The starting design is a 113-residue nanobody that lies across several strands, and the adjoining loops, of a single-stranded DNA-specific exonuclease from Gammaproteobacteria. All structures and effects on binding described here are computed predictions, not measurements.

Target sequence: MLARGGQMFPEPLFDGHFRLLQQRLVGERHLKVMVEPVGGGPLLDGIAFNVDTALWPDNGVREVQLAYKLDINEFRGNRSLQIIIDNIWPI

Starting design: QVQLQESGGGLVQAGGSLRLSCAASGNSIANYNIGWYRQAPGKEREFVAAILISGYKSYADSVKGRFTISRDNAKNTVYLQMNSLKPEDTAVYYCASIDDGYWGQGTQVTVSS

The predicted pose of the binder on its target:
Amino acid sequence: MLARGGQMFPEPLFDGHFRLLQQRLVGERHLKVMVEPVGGGPLLDGIAFNVDTALWPDNGVREVQLAYKLDINEFRGNRSLQIIIDNIWPI
Amino acid sequence: QVQLQESGGGLVQAGGSLRLSCAASGNSIANYNIGWYRQAPGKEREFVAAILISGYKSYADSVKGRFTISRDNAKNTVYLQMNSLKPEDTAVYYCASIDDGYWGQGTQVTVSS
């Protein structure tokens, strides 16, 4: 089976350990976050769609494990990065 | 500020298709993360689909593979193409700016068995 030059192109899925610096609901049930990679790296904005609002937001959670994709927006030569969170677990 | 107006709802038989429109005025639709939501009588409003400024698209599991969200910046409009409709899709459908809380008035979709 060939999709593009002899391979399938799935979206890359990453995982990592992050400090959860900010969290708030937007659009009724989407969790917007700001996170910082444990061990260093830039602050990242992120969104988790359609979370369980009985569990999130949770101001007692300081660190999380995330499974995520990258979302890169290019507008007039400017790039911005956020992460699309597929799964979030408190640590 | 942006004002959003839904259209395209109606009565359709199960298995049929409809396309909803979310027309923006007062600002460009390209500046907003846009979501579709729906609410059936007696139920909580639920997420259906989103299109981010980047063009990234997200869908609720219940509609994935049947619904497609898209954006036409020249018409200042976000669309929801709904295929293979089921009676369970019957609801008032709303579009909204996800981060800003601007909501349309809603459009009724009724799917008959």

Numbering is sequential along each chain rather than by an antibody scheme. In the binder's CDR2, Ala50, Leu52 and Ser58 gather around target Phe49, Tyr56 rests on target Ile84, and Ser54 hydrogen-bonds to target Asp71 while touching Asn73. In CDR3, Ile98 meets target Val26 and pairs its backbone with that of Gly27, and Asp99 forms a salt bridge with target Lys32. Framework residues Tyr37, Glu44, Arg45, Phe47 and Trp103 enclose the target segment from Gly27 to His30.

Each variant carries substitutions in the binder and is compared with its parent sequence, the best design so far.

Lys57→Ile is predicted to diminish affinity relative to the parent sequence. This CDR2 lysine has no persistent partner on the target, yet the variant cannot be placed reliably, a result the contacts do not explain.

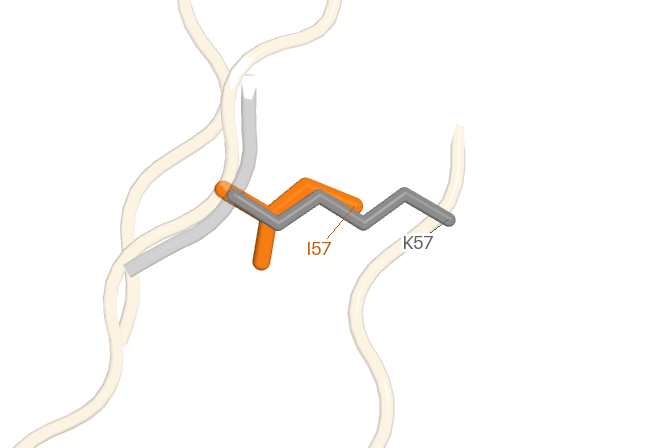
Lys57→Ile, with the old side chain gray and the new one orange; target residues, blue in close-ups, are too distant to appear here. These views use one predicted model apiece and draw its polar contacts as dashes; the text counts only contacts that most of the models share.

Given Ile53→Met/Ser54→Arg/Tyr56→Arg, the variant is expected to fall far short of the parent sequence. Ile53 only grazes target Asn73, but the arginines replace residues that engage target Asp71 and Ile84. No clear binding mode emerges, perhaps because long, charged chains fit this patch poorly.

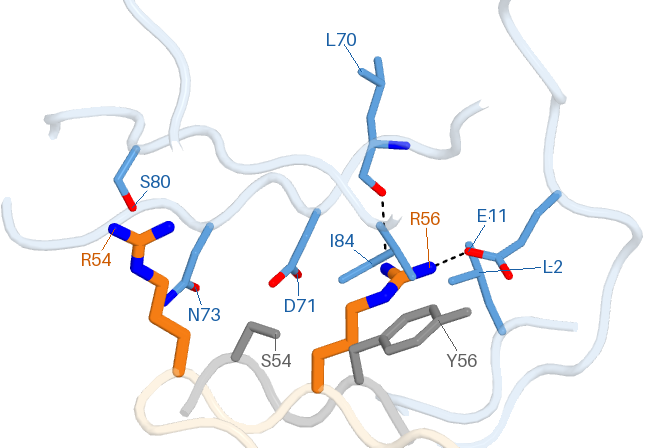
Ser54→Arg/Tyr56→Arg near target Asp71, Asn73 and Ile84.

Following Ser54→His/Ser58→Val/Ile98→Gln, computed affinity decreases sharply. The side chains facing target Asp71, Phe49 and Val26 all change at once and the complex becomes uncertain, so the loss cannot be assigned to any one of them.

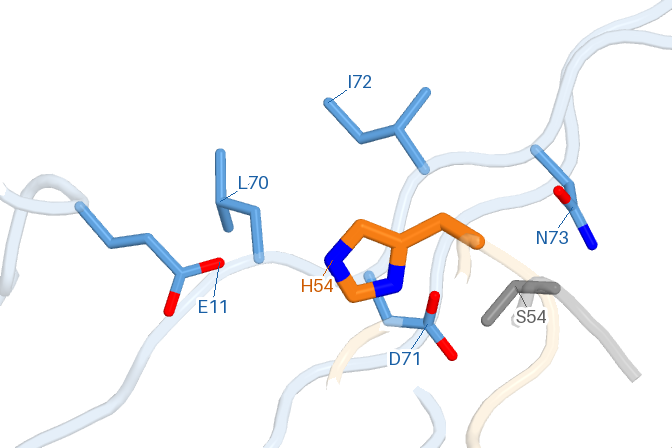
Ser54→His near target Asp71, Ile72 and Asn73.

In the prediction, Tyr56→Ile probably lowers affinity a great deal. The tyrosine lies against target Ile84, whereas the isoleucine variant finds no settled position. Hydrophobicity alone seems insufficient here, and a branched chain may be a poor replacement for a flat ring with a polar edge.

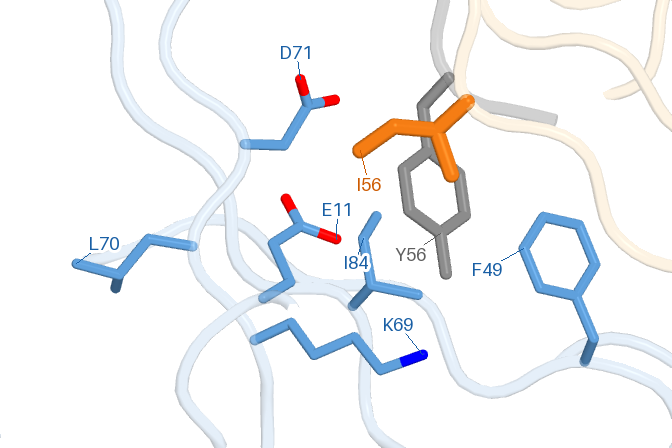
Tyr56→Ile among target Phe49, Lys69 and Ile84.

For modelled binding, Leu52→Ile/Ser54→Gly/Tyr56→Phe is highly detrimental. The substitutions reshape the side chain on target Phe49, remove the hydroxyl bonded to target Asp71 and strip the hydroxyl from the ring on target Ile84. Each is chemically modest, but together they leave the binder's placement in doubt.

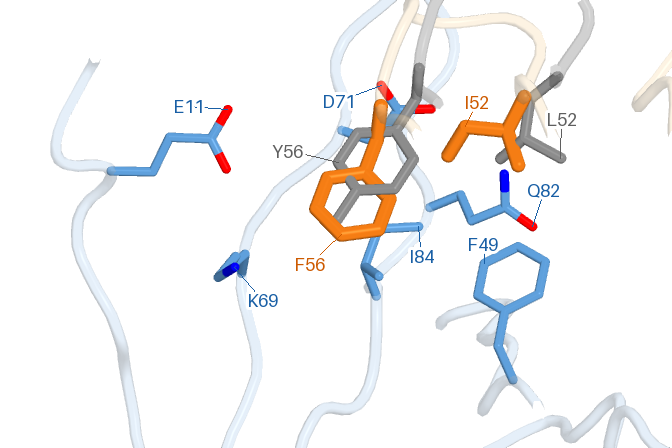
Leu52→Ile/Tyr56→Phe near target Phe49, Gln82 and Ile84.

Ser58→Arg/Ile98→Glu/Asp99→Glu leaves predicted affinity greatly diminished. Charges arrive where neutral residues touch target Phe49 and Val26, and the acid paired with target Lys32 grows longer. Burying charge against nonpolar surface may be costly, though there is no dependable structure to confirm this.

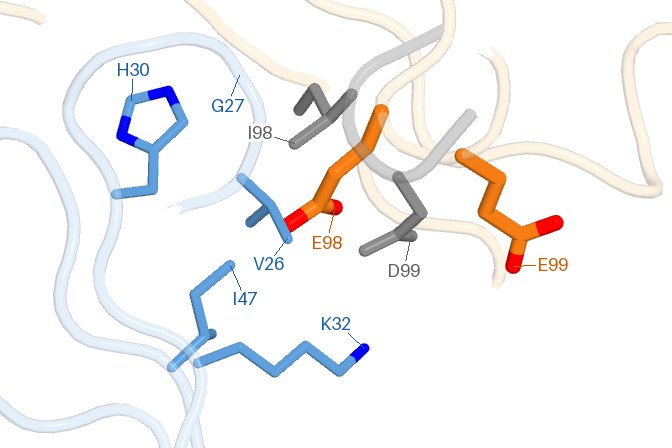
Ile98→Glu/Asp99→Glu, laid onto the parent's pose, near target Val26, Gly27 and Lys32.

With Lys57→Thr, the variant is expected to bind less well than the parent sequence. Its orientation is uncertain, although the lysine has no stable contact to lose. Threonine and isoleucine both remove a positive charge and branch at the β-carbon, so an indirect effect on CDR2 is possible.

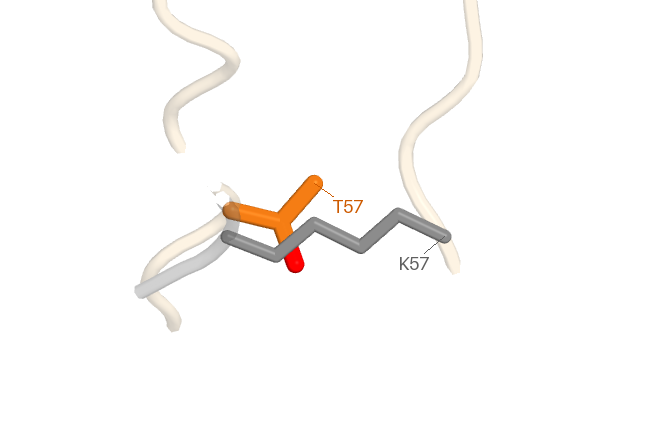
Lys57→Thr, with no target residue near enough to draw.

After Ala50→Ile/Ile53→Arg/Ser54→Phe, computed affinity drops steeply. Larger side chains replace those beside target Phe49 and Asn73, and the hydroxyl directed at target Asp71 disappears. Crowding or the missing hydrogen bond could explain why no convincing complex results.

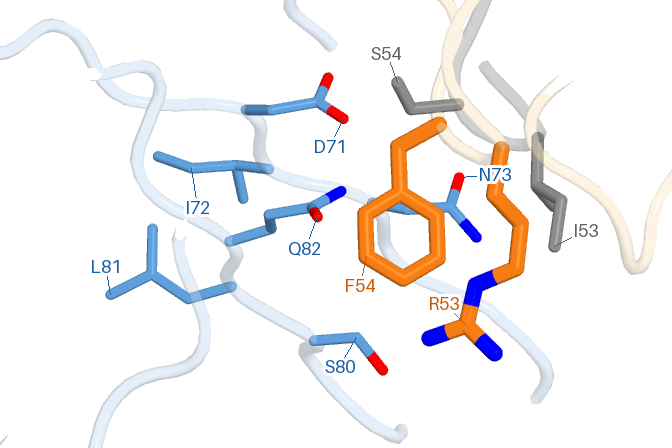
Ile53→Arg/Ser54→Phe near target Asp71, Asn73 and Gln82.

Tyr56→Leu, as modelled, probably lowers affinity substantially. Like isoleucine, leucine removes the ring lying on target Ile84 and leaves the binding mode unresolved. Since leucine is not β-branched, the likelier problem is loss of the ring, its polarity or both.

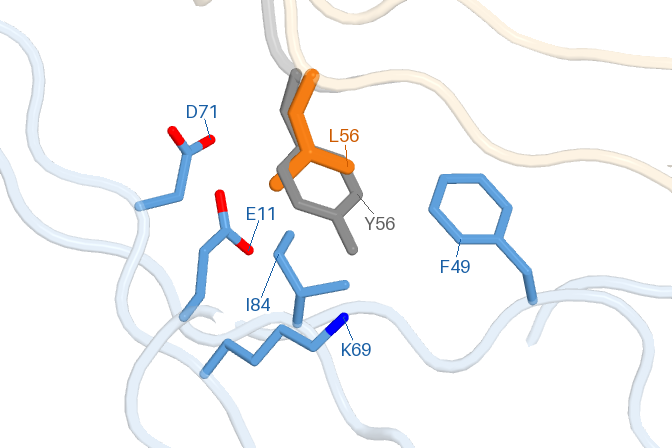
Tyr56→Leu among target Phe49, Lys69 and Ile84.

Ala50→Phe/Ile98→Leu/Asp99→Glu is strongly detrimental to predicted binding. A bulky ring replaces the methyl group against target Phe49, while the partners of target Val26 and Lys32 change shape. The new interface is too uncertain to separate these effects, and the starting design remains the parent sequence.

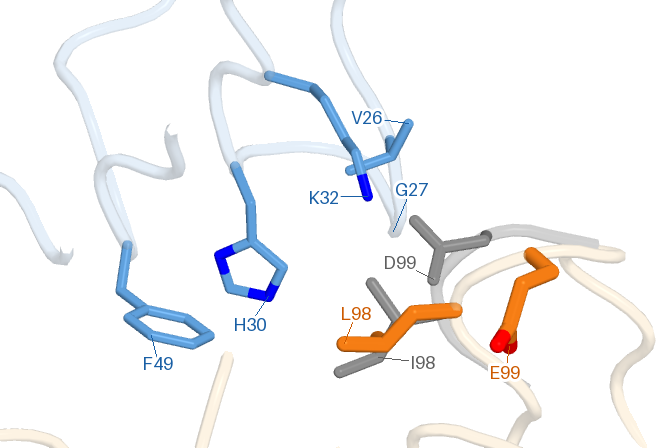
Ile98→Leu/Asp99→Glu, laid onto the parent's pose, near target Val26, His30 and Lys32.

Gly101→Asp improves predicted affinity over the parent sequence and is carried forward. Neither residue at this CDR3 position makes a lasting contact with the target, so the interface offers no direct explanation. Aspartate might restrict the loop's flexibility or act through its charge at a distance.

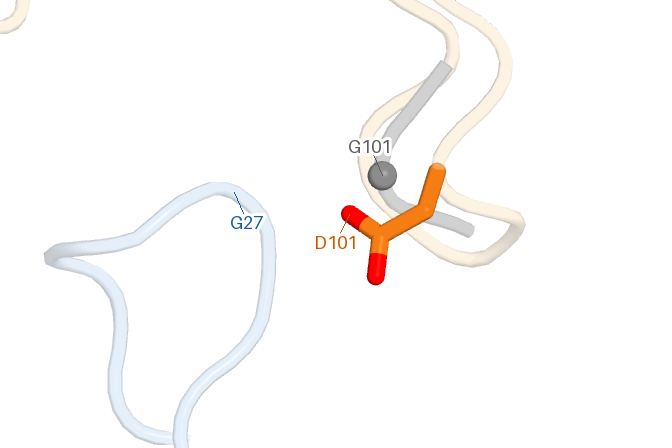
Gly101→Asp with target Gly27.

Given Ser58→Gln, the variant is expected to surpass the parent sequence in binding. Both residues lie against target Phe49, and the longer glutamine may cover the ring more fully while remaining polar and uncharged. It joins Asp101 in the parent sequence.

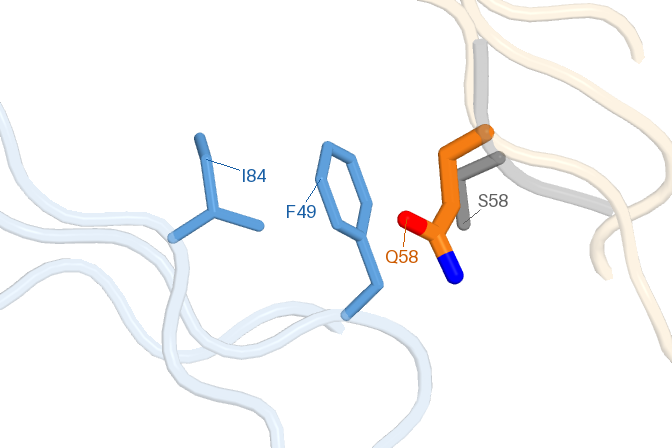
Ser58→Gln near target Phe49 and Ile84.

Following Asn33→Asp/Tyr56→His/Ile98→Met, computed affinity increases. In CDR1, where Asn33 has no regular partner, Asp33 forms a salt bridge with target Lys32. Tyr56, which in this parent also hydrogen-bonds to target Lys69, gives way to a histidine that lacks that bond but keeps target Ile84 and reaches Phe49. Met98 preserves the backbone hydrogen bond to target Gly27 and shifts its packing from Val26 to Gly27 and His30.

Elsewhere, binder Asp99 gains a salt bridge with target Arg24, and binder Ala50 loses touch with target Phe49. Better charge pairing is a plausible contributor, but no substitution can be credited individually. All three pass into the parent sequence.

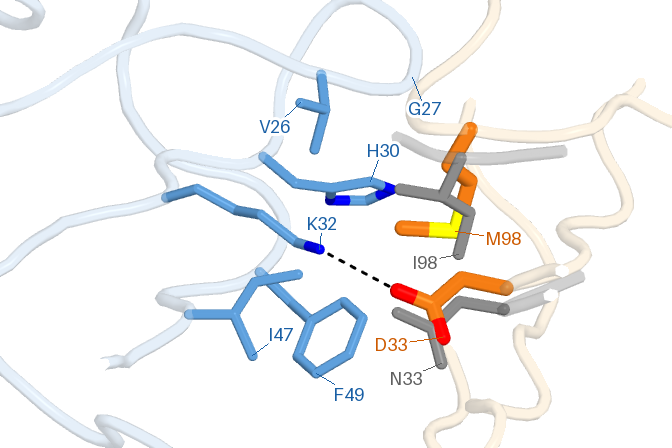
Asn33→Asp/Ile98→Met near target Val26, Gly27, His30 and Lys32.

According to the prediction, Ser54→Val probably lowers affinity severely. Valine cannot reproduce the serine's hydrogen bond to target Asp71, and the binder no longer has a well-defined position. Made alone, this substitution suggests that a small polar residue matters beside target Asp71 and Asn73.

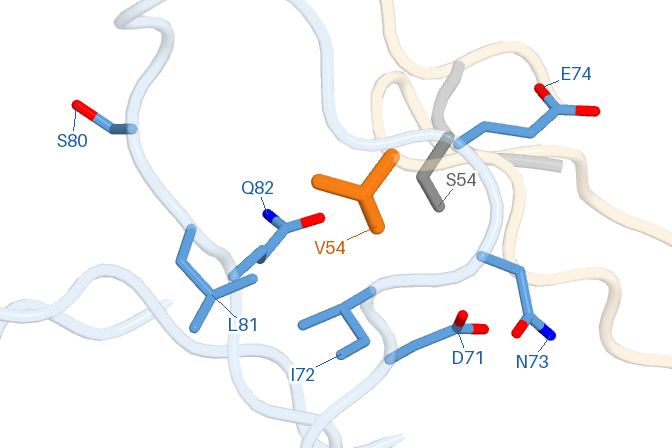
Ser54→Val near target Asp71, Asn73 and Gln82.

For modelled binding, Asn31→Pro/Ile53→Asn/Ser54→Thr is detrimental. Threonine keeps both the hydrogen bond to target Asp71 and the contact with Asn73, but the glancing contacts of Asn31 with target Phe75 and of Ile53 with target Asn73 vanish. The retained hydroxyl may explain why the loss is smaller than in the other variants altering position 54, though any of the three substitutions could cause it.

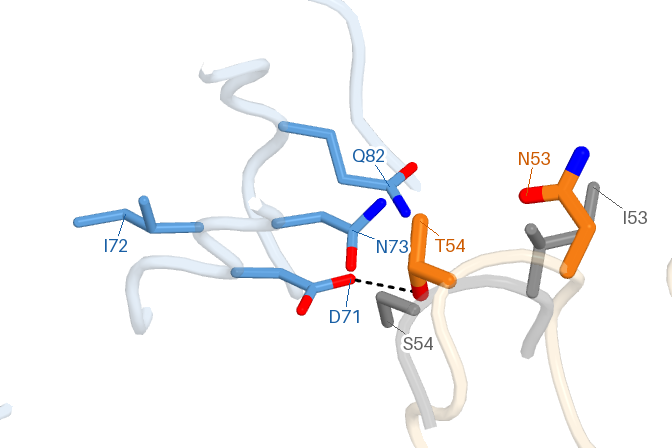
Ile53→Asn/Ser54→Thr near target Asp71 and Asn73.

With Asp99→Met, predicted affinity is diminished relative to the parent sequence. Methionine lies against target Val26 and Lys32 but cannot form the aspartate's salt bridges with Arg24 and Lys32, and binder Asp33 also loses its bridge to Lys32. Nonpolar contact apparently does not compensate for charge pairing on this basic patch.

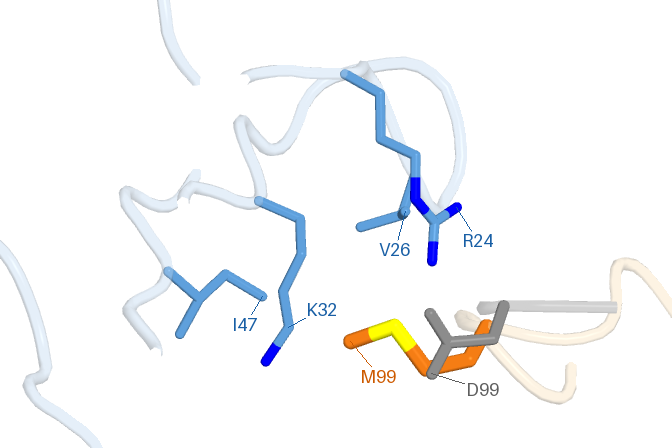
Asp99→Met near target Arg24, Val26 and Lys32.

Given Leu52→Lys/Gln58→Asp/Asp99→Glu, the variant is expected to bind far more weakly than the parent sequence. Charged residues replace neutral ones on target Phe49, the acid facing target Arg24 and Lys32 lengthens, and no trustworthy arrangement is found. Every variant containing Glu99 fares poorly, but always with other substitutions present, so its own effect is unknown.

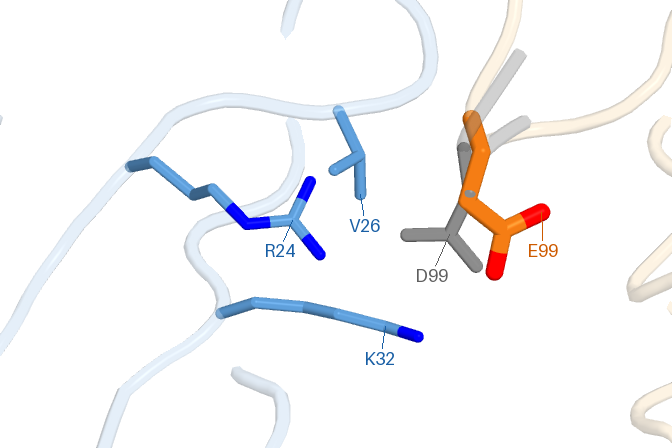
Asp99→Glu, laid onto the parent's pose, near target Arg24, Val26 and Lys32.

The best design overall carries Asn33→Asp/Tyr56→His/Ser58→Gln/Ile98→Met/Gly101→Asp. It is predicted to bind far better than the starting design, and its interface is modelled with confidence.

Final design: QVQLQESGGGLVQAGGSLRLSCAASGNSIANYDIGWYRQAPGKEREFVAAILISGHKQYADSVKGRFTISRDNAKNTVYLQMNSLKPEDTAVYYCASMDDDYWGQGTQVTVSS

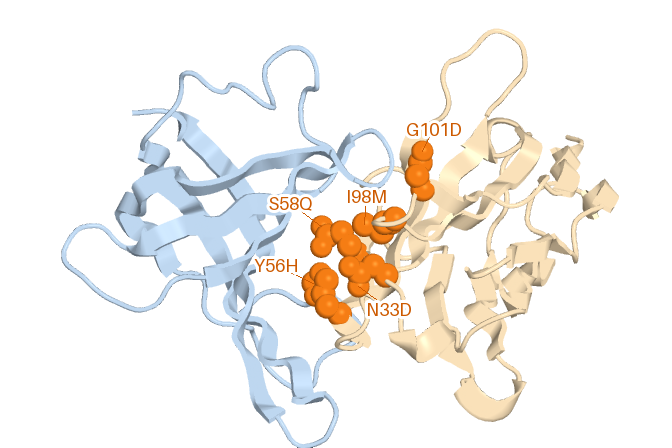
The final complex, with the target pale blue, the binder pale orange and the side chains that differ from the start as orange spheres.

The predictions favor a binder that meets target Arg24 and Lys32 with short acids, as Asp99 does with help from Asp33 at the lysine. Around target Phe49 and Ile84 they favor largely uncharged packing: leucine at binder position 52, glutamine at 58 and a polar ring at 56, either histidine as in the best design or tyrosine. Beside target Asp71 they prefer the small hydroxyl-bearing side chain of Ser54. The target segment from Gly27 to His30 is held by binder Met98, partly through its backbone, and by framework Tyr37, Arg45, Phe47 and Trp103, which no variant tests. Away from direct contact, the predictions prefer Asp101 to glycine and Lys57 to isoleucine or threonine.

They disfavor aliphatic residues at 56, loss of the hydroxyl at 54 and trading the charge at 99 for nonpolar bulk. Charged or very bulky replacements around target Phe49 also look unfavorable, although that evidence comes only from combined substitutions.